The target is a PilZ domain-containing protein from Solirubrobacterales.

Target sequence: MSVMAQSRAPKADVALSCILRRSVGSPIPAQTLEVGPRGMQVRSQRPLSLDETVGFELPDLGIRVCGRARVLRVDRSTVYALRFEGLPDPMIRRLHALATSRR

Starting nanobody, numbered sequentially: QVQLVESGGGLVQAGGSLRLSCAASGSTSIFSSMGWYRQAPGKQREVVATSTKGGYPNYADSVKGRFTISRDNDKNTVDLQMNNLKPEDTADYYCRALLEPEPGDFVEYWGQGTQVTVSS

The predicted pose of the binder on its target:
């Protein structure tokens, strides 16, 4: 059906450096596996818990994309799906541009 | 409209077993994750077990080795086999299903819950 190909938010299969932060403790190094305008899949160097909200930073996008994200899925032992929480529009647009420039 | 219906809860003696089942209706997509959460009186809701559409399980430490999650993508069901039940497993058990219609754009669905009571 041609209609189902419309208006999907794109994603990028791209390995970007990502830093995750809790209220206490050292920053957690991570690397993206997929990035879209509303969330990402990451490989984290430390375990994350479902429903946990963490700070995140993606420093390598020309602008700093940072904010809060919630862990919604454990995909495998070190891989998690995160939903961004309330990112400002310029950051969303940067992530959208990244996703449309890569497949 | 997606609906999740839990079944299989009840009263059981410690050491016993129960099997919870959750059936989803109203979705044509395979959920990216399905699983079980629980909430005991006066406590926050906590994850018990989840399974990705590929079958990767995730368990709370308190249930590892005692509970087994399984799902059937064709029937849109997720089951939780609970063995060696303990009084601390007493809680309302909720099915949760997760869709990701767009990358990072998660939609969560929750059932109404089924009570499990484990007597000593």
């Amino acid at each position: 059906m041609s209609v189902m190909a419309q208006s999907r938010a794109p994603k990028a299969d791209v390995a970007l450096s990502c830093i995750l932060r809790r209220s206490v403790g050292s920053p957690i190094p991570a690397q993206t596996l997929e990035v879209g305008p509303r969330g990402m899949q990451v490989r984290s160097q430390r375990p994350l818990s479902l429903d946990e909200t963490v700070g995140f930073e993606l420093p390598d996008l020309g602008i700093r994309v940072c904010g809060r994200a919630r862990v919604l899925r454990v995909d495998r032992s070190t891989v998690y799906a995160l939903r961004f929480e309330g990112l400002p529009d310029p950051m969303i647009r940067r992530l959208h541009a990244l996703a449309t420039s890569r497949r | 409209q997606v609906q999740l219906v839990e079944s299989g809860g009840g009263l059981v003696q410690a050491g016993g077993s129960l099997r919870l089942s959750c059936a989803a209706s109203g979705s044509t997509s395979i959920f990216s994750s399905m699983g079980w959460y629980r909430q005991a009186p006066g406590k926050q809701r906590e994850v018990v077990a989840t399974s990705t559409k590929g079958g990767y399980p995730n368990y709370a430490d308190s249930v590892k080795g005692r509970f087994t999650i399984s799902r059937d993508n064709d029937k849109n069901t997720v089951d939780l086999q609970m063995n060696n039940l303990k009084p601390e497993d007493t809680a309302d058990y909720y099915c949760r299903a997760l869709l990701e219609p767009e990358p990072g754009d998660f939609v969560e669905y929750w059932g109404q819950g089924t009570q499990v009571t484990v007597s000593s």

All structures and effects on binding described here were computed, and none has been tested experimentally.

The first candidate carried T52A+Y56T in CDR2. T52 had only grazed the target's R73, V74 and D75, while Y56 lay against D75 and R76 and hydrogen-bonded to the S77 backbone. The pair was predicted to be damaging. A52 packed against the target's R73, but T56 made no lasting contact, probably being too short to replace the aromatic ring.

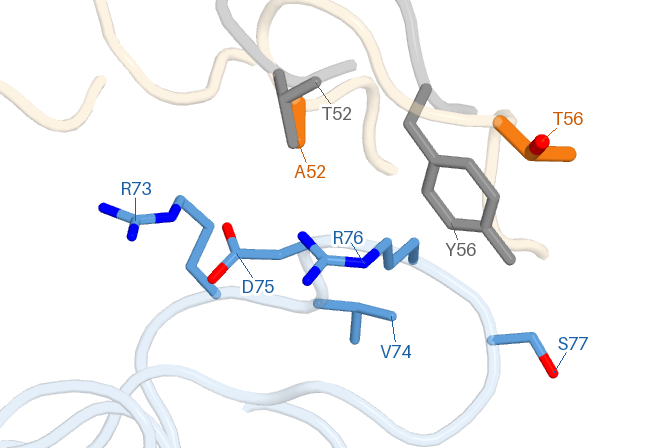
T52A+Y56T beside target residues R73 to S77, with old side chains gray, new ones orange and the target's blue. Only one of the repeated predictions is pictured each time, with dashes for its possible hydrogen bonds; some don't hold up in repeat predictions, and the text doesn't count them.

P103W+F106V altered CDR3, where P103 had touched the target's A9 and K11, and F106 its L72, A81 and R83. This was computed to be unfavorable. W103 reached the target's K11 and G39 to Q41 and hydrogen-bonded to E34, but V106 lost A81. The nanobody also shifted, giving up the hydrogen bonds from S32 to the target's R73 and from E102 to its A9, which may have outweighed the gains.

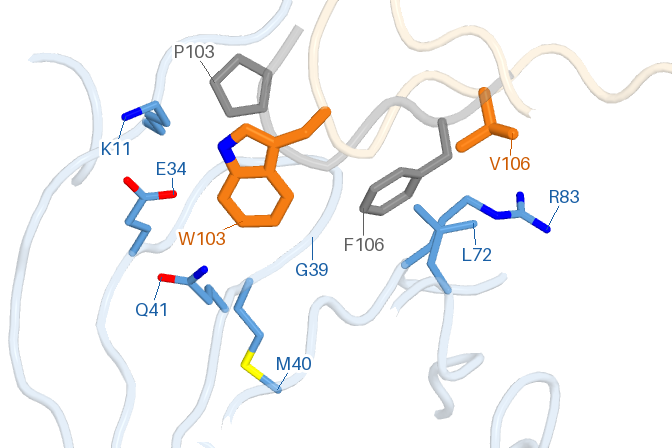
P103W+F106V with the target's K11, E34, Q41, L72 and R83.

T52E+R96V changed the lightly engaged T52 together with R96, a CDR3 residue hydrogen-bonded to the target's L72 backbone. The prediction was severely damaging, and no reliable binding arrangement emerged. Valine cannot donate that side-chain bond, and glutamate may have been repelled by the target's D75; either could have been responsible.

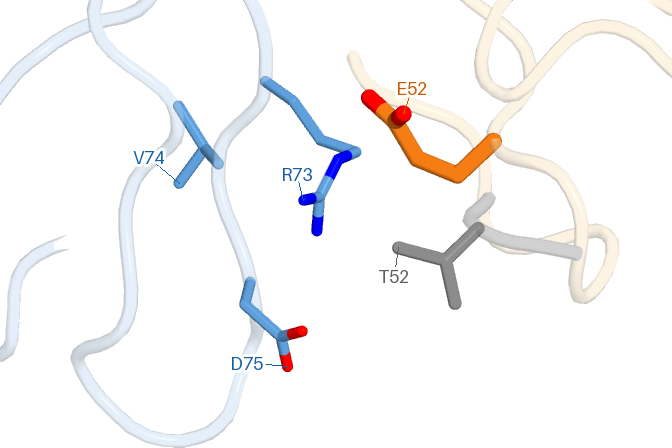
T52E near the target's R73, V74 and D75.

N58L replaced a CDR2 asparagine that rested on the target's V74. It was predicted to be advantageous, and the candidate became the parent sequence. L58 packed on the target's L50 instead, displacing the binder's T50 from that contact, while framework residue Y37 gained a hydrogen bond to the target's D51. Pairing two leucines plausibly helped, despite the loss of some CDR3 contacts.

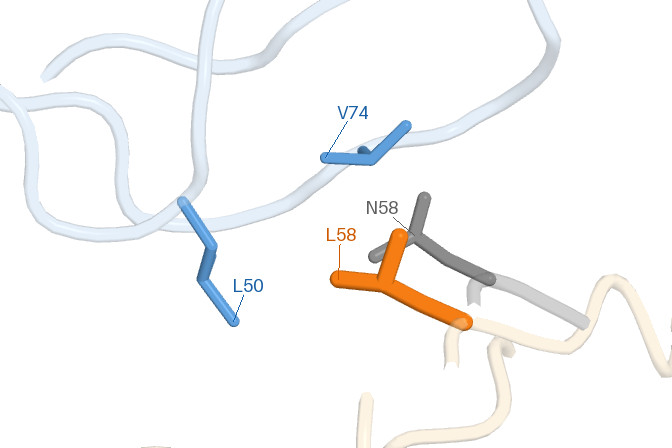
N58L with the target's L50 and V74.

L58N+F106M restored the asparagine and replaced the phenylalanine lying on the target's L72, A81, L82 and R83. Computed to be favorable, this became the new parent sequence. N58 returned to the target's V74, and M106 kept the ring's partners while its backbone gained a hydrogen bond to the target's R83. As the only remaining difference from the start, F106M accounted for the predicted gain, perhaps because flexible methionine let the loop settle better.

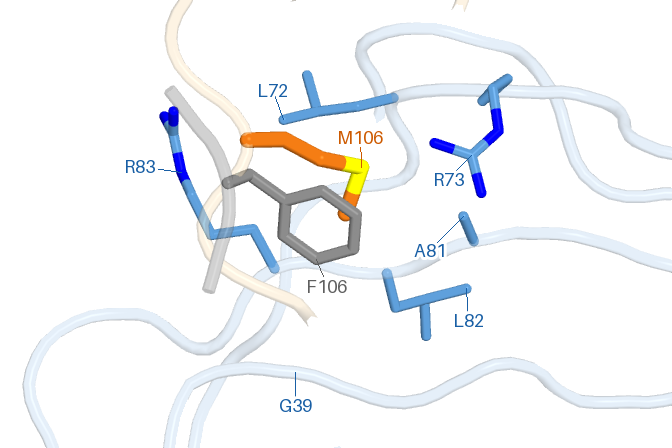
F106M among the target's L72, R73 and A81 to R83.

E100R+E108L removed two CDR3 glutamates. E100 had formed a salt bridge with the target's R73, and E108 with its R70 and R83, although E108 also sat near the like-charged D51. The result was computed to be highly unfavorable, with no dependable model of the complex. Losing both acids and adding a positive charge presumably clashed with this arginine-rich surface.

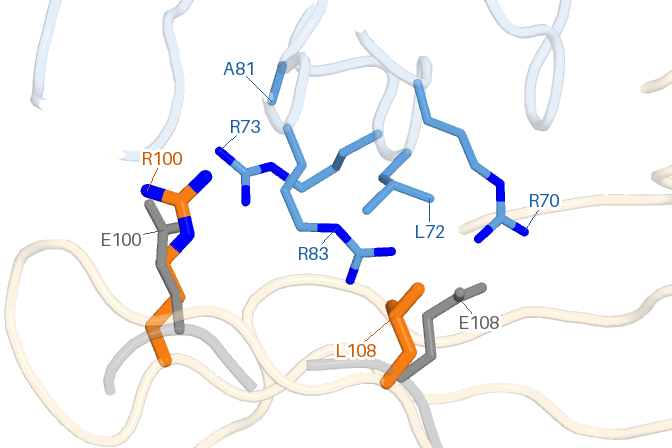
E100R+E108L overlaid on the parent's pose, near the target's R70, R73 and R83.

In S32A+E108T, the bridging E108 changed along with S32, a CDR1 residue hydrogen-bonded to the target's R73. The combination was predicted to be very damaging. A32 still touched that arginine but had no hydroxyl to bond with it, and T108 had no steady partner. Both polar losses may have contributed.

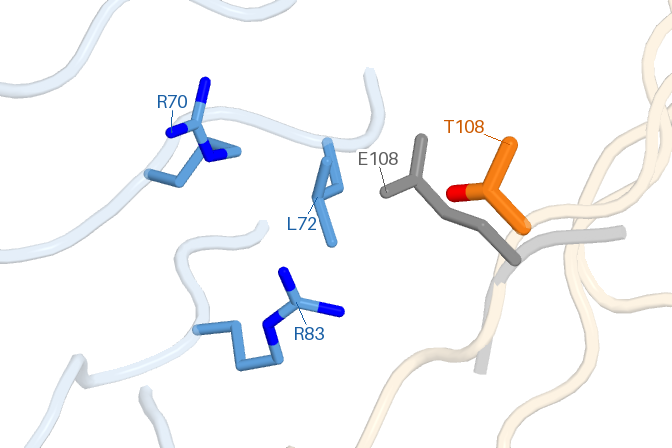
E108T with the target's R70, L72 and R83.

S32R+E108Y put larger side chains at the same two arginine-binding positions. This was computed to be strongly unfavorable, and the nanobody could not be placed with confidence. R32 would have brought a positive charge toward the target's R73, while neutral tyrosine could not reproduce the salt bridges.

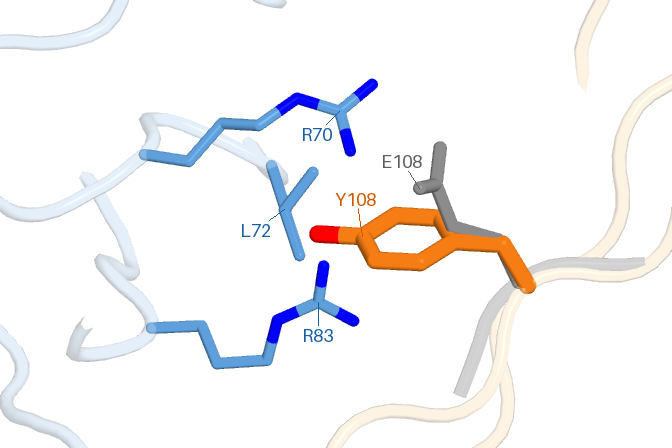
E108Y superimposed on the parent's pose, beside the target's R70, L72 and R83.

Y56W enlarged the ring that lay on the target's D75 and R76 and bonded to its S77 backbone. The substitution was predicted to be damaging. W56 touched all of these residues but made no hydrogen bond, suggesting that tyrosine's hydroxyl mattered beyond aromatic packing.

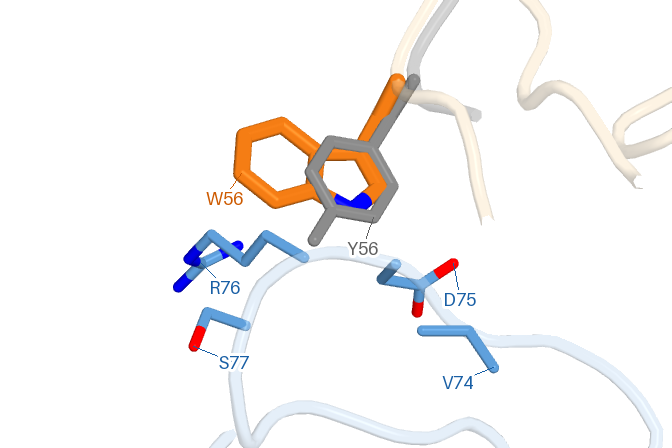
Y56W against target residues V74 to S77.

Y56R+E108Y replaced both that hydrogen-bonding tyrosine and the glutamate paired with the target's R70 and R83. A heavily damaging effect was predicted, without a trustworthy bound structure. Besides the missing acid, an arginine close to the target's R76 may have been a liability.

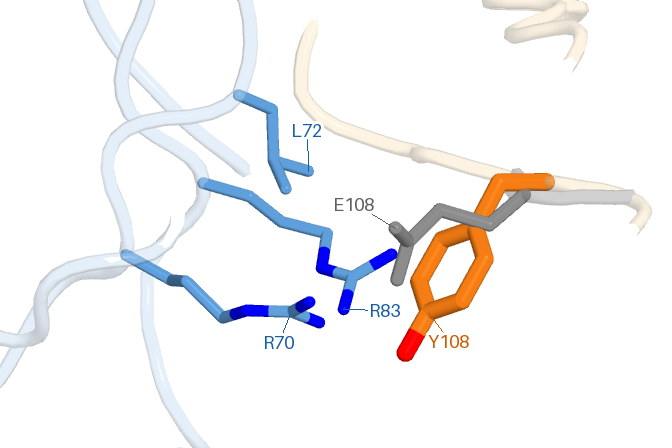
E108Y laid over the parent's pose, with the target's R70, L72 and R83.

E108D kept the charge facing the target's R70 and R83 but shortened the side chain by one methylene. Even alone, it was computed to be highly unfavorable. D108 merely brushed the target's R83, and the salt bridges were gone. Negative charge was evidently insufficient without glutamate's reach.

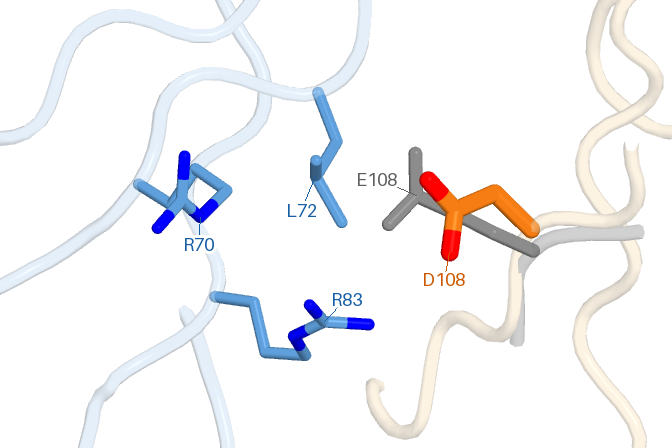
E108D near the target's R70, L72 and R83.

T52L+M106Y enlarged the threonine now touching the target's R73 and the methionine on its L72 and A81 to R83. The pair was predicted to be damaging. L52 added contact with the target's D75, and Y106 reached G39 and hydrogen-bonded to the M40 backbone. However, the backbone bond to the target's R83 disappeared, and the binder's Y56 lost its hold on D75 to S77, so the added bulk may have disturbed existing contacts.

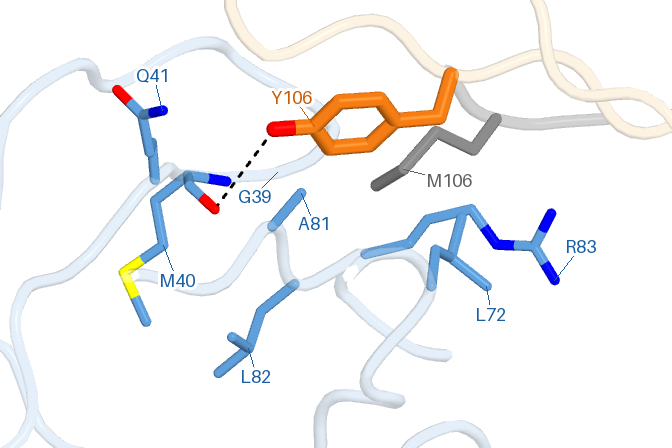
M106Y among the target's G39 to Q41, L72 and A81 to R83.

G104K added a side chain to a CDR3 glycine that scarcely met the target's R38, G39 and R83. It was computed to be unfavorable. K104 formed a salt bridge with the target's E34 and packed on G39 and M40, but also approached the positive R73. That repulsion, or the cost of partly burying a charge, may have exceeded the benefit.

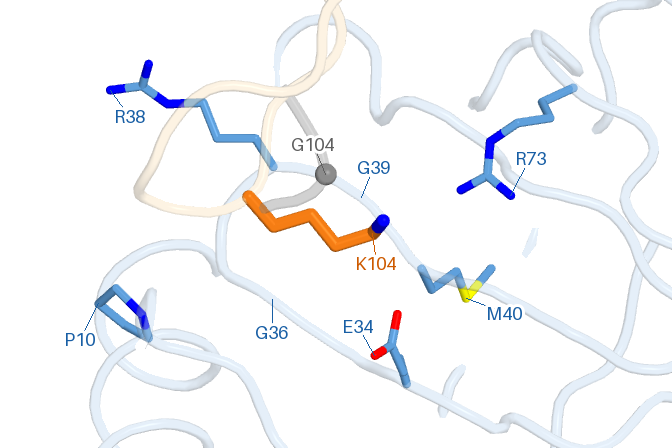
G104K with the target's E34, G39, M40 and R73.

N58H+G104F changed the same glycine and the asparagine on the target's V74. This candidate was predicted to be strongly advantageous and became the parent sequence. H58 kept the contact with V74, while F104 spread across the target's E34, G39, M40, Q41 and A81. Covering this patch with an uncharged ring offers a likely explanation, although neither substitution was tried alone.

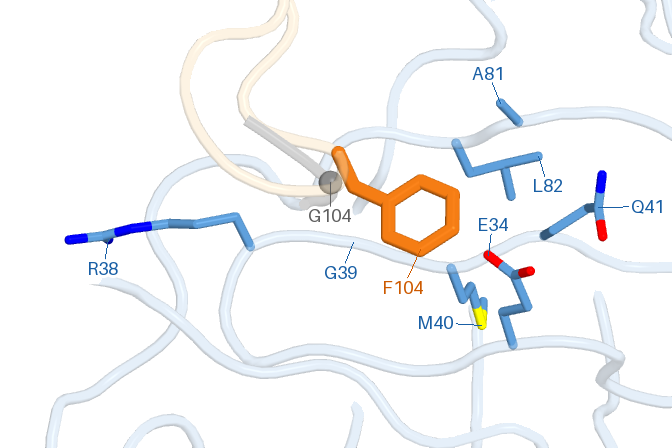
G104F against the target's E34, R38 to Q41, A81 and L82.

S32L+E108L placed leucines at the serine bonded to the target's R73 and the glutamate, now bridged only to its R70. The computed effect was unfavorable. L32 packed on the target's R73 and L108 on its L72, but both polar interactions were lost. The penalty was smaller than in earlier candidates lacking E108, possibly because of this packing or the added support of F104.

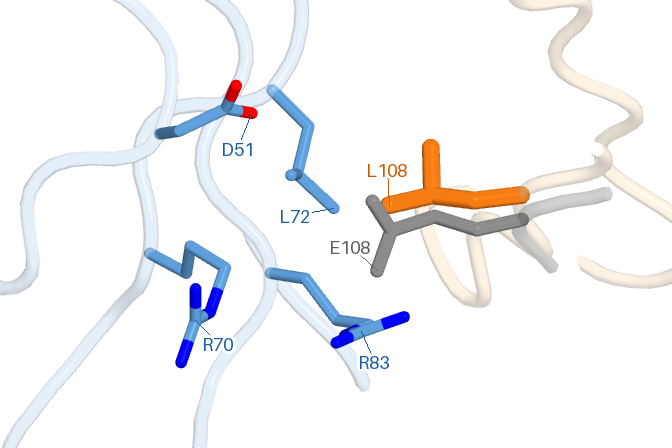
E108L with the target's D51, R70, L72 and R83.

S32Y+R96M replaced the residues hydrogen-bonded to the target's R73 and L72 backbone, respectively. It was predicted to be severely damaging and gave no credible complex. Tyrosine may have been too large for the serine's place, and methionine could not supply arginine's bond, but their effects were not separated.

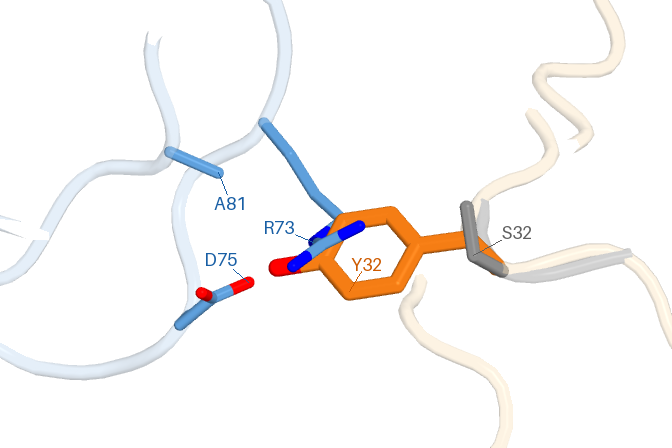
S32Y overlaid on the parent's pose, near the target's R73, D75 and A81.

The best design carried N58H+G104F+F106M. Its interface was modeled with confidence, and it was predicted to bind far better than the starting nanobody.

Final sequence: QVQLVESGGGLVQAGGSLRLSCAASGSTSIFSSMGWYRQAPGKQREVVATSTKGGYPHYADSVKGRFTISRDNDKNTVDLQMNNLKPEDTADYYCRALLEPEPFDMVEYWGQGTQVTVSS

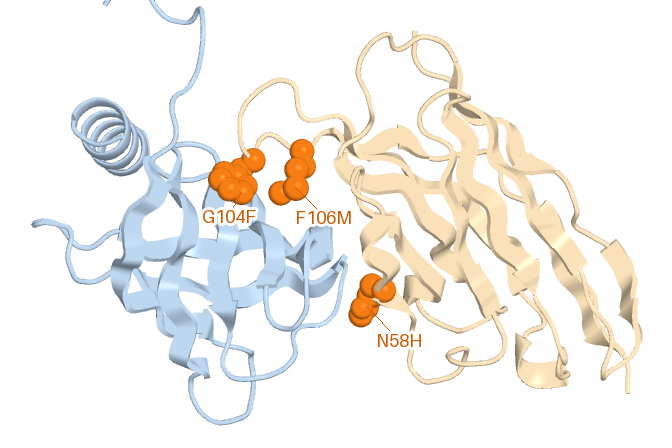
The final complex, with the target pale blue, the binder pale orange and side chains differing from the start as orange spheres.

The predictions favored a binder that met the target's arginines with well-placed polar groups: a full-length glutamate at 108 for R70, and E100 and a small S32 for R73. They also favored retaining R96 for the target's L72 backbone and Y56 for its D75 to S77 stretch. The evidence was most direct for E108 and Y56, since the others changed only in pairs.

The predicted gains came with uncharged side chains: methionine at 106 over the target's L72 and A81 to R83, and phenylalanine at 104 over E34 and G39 to Q41, accompanied by histidine at 58 on V74. Leucine at 58 was also favorable in the starting background. The models argued against adding positive charge near the target's arginines, shortening or neutralizing E108, and accepting extra packing at the expense of established hydrogen bonds and salt bridges.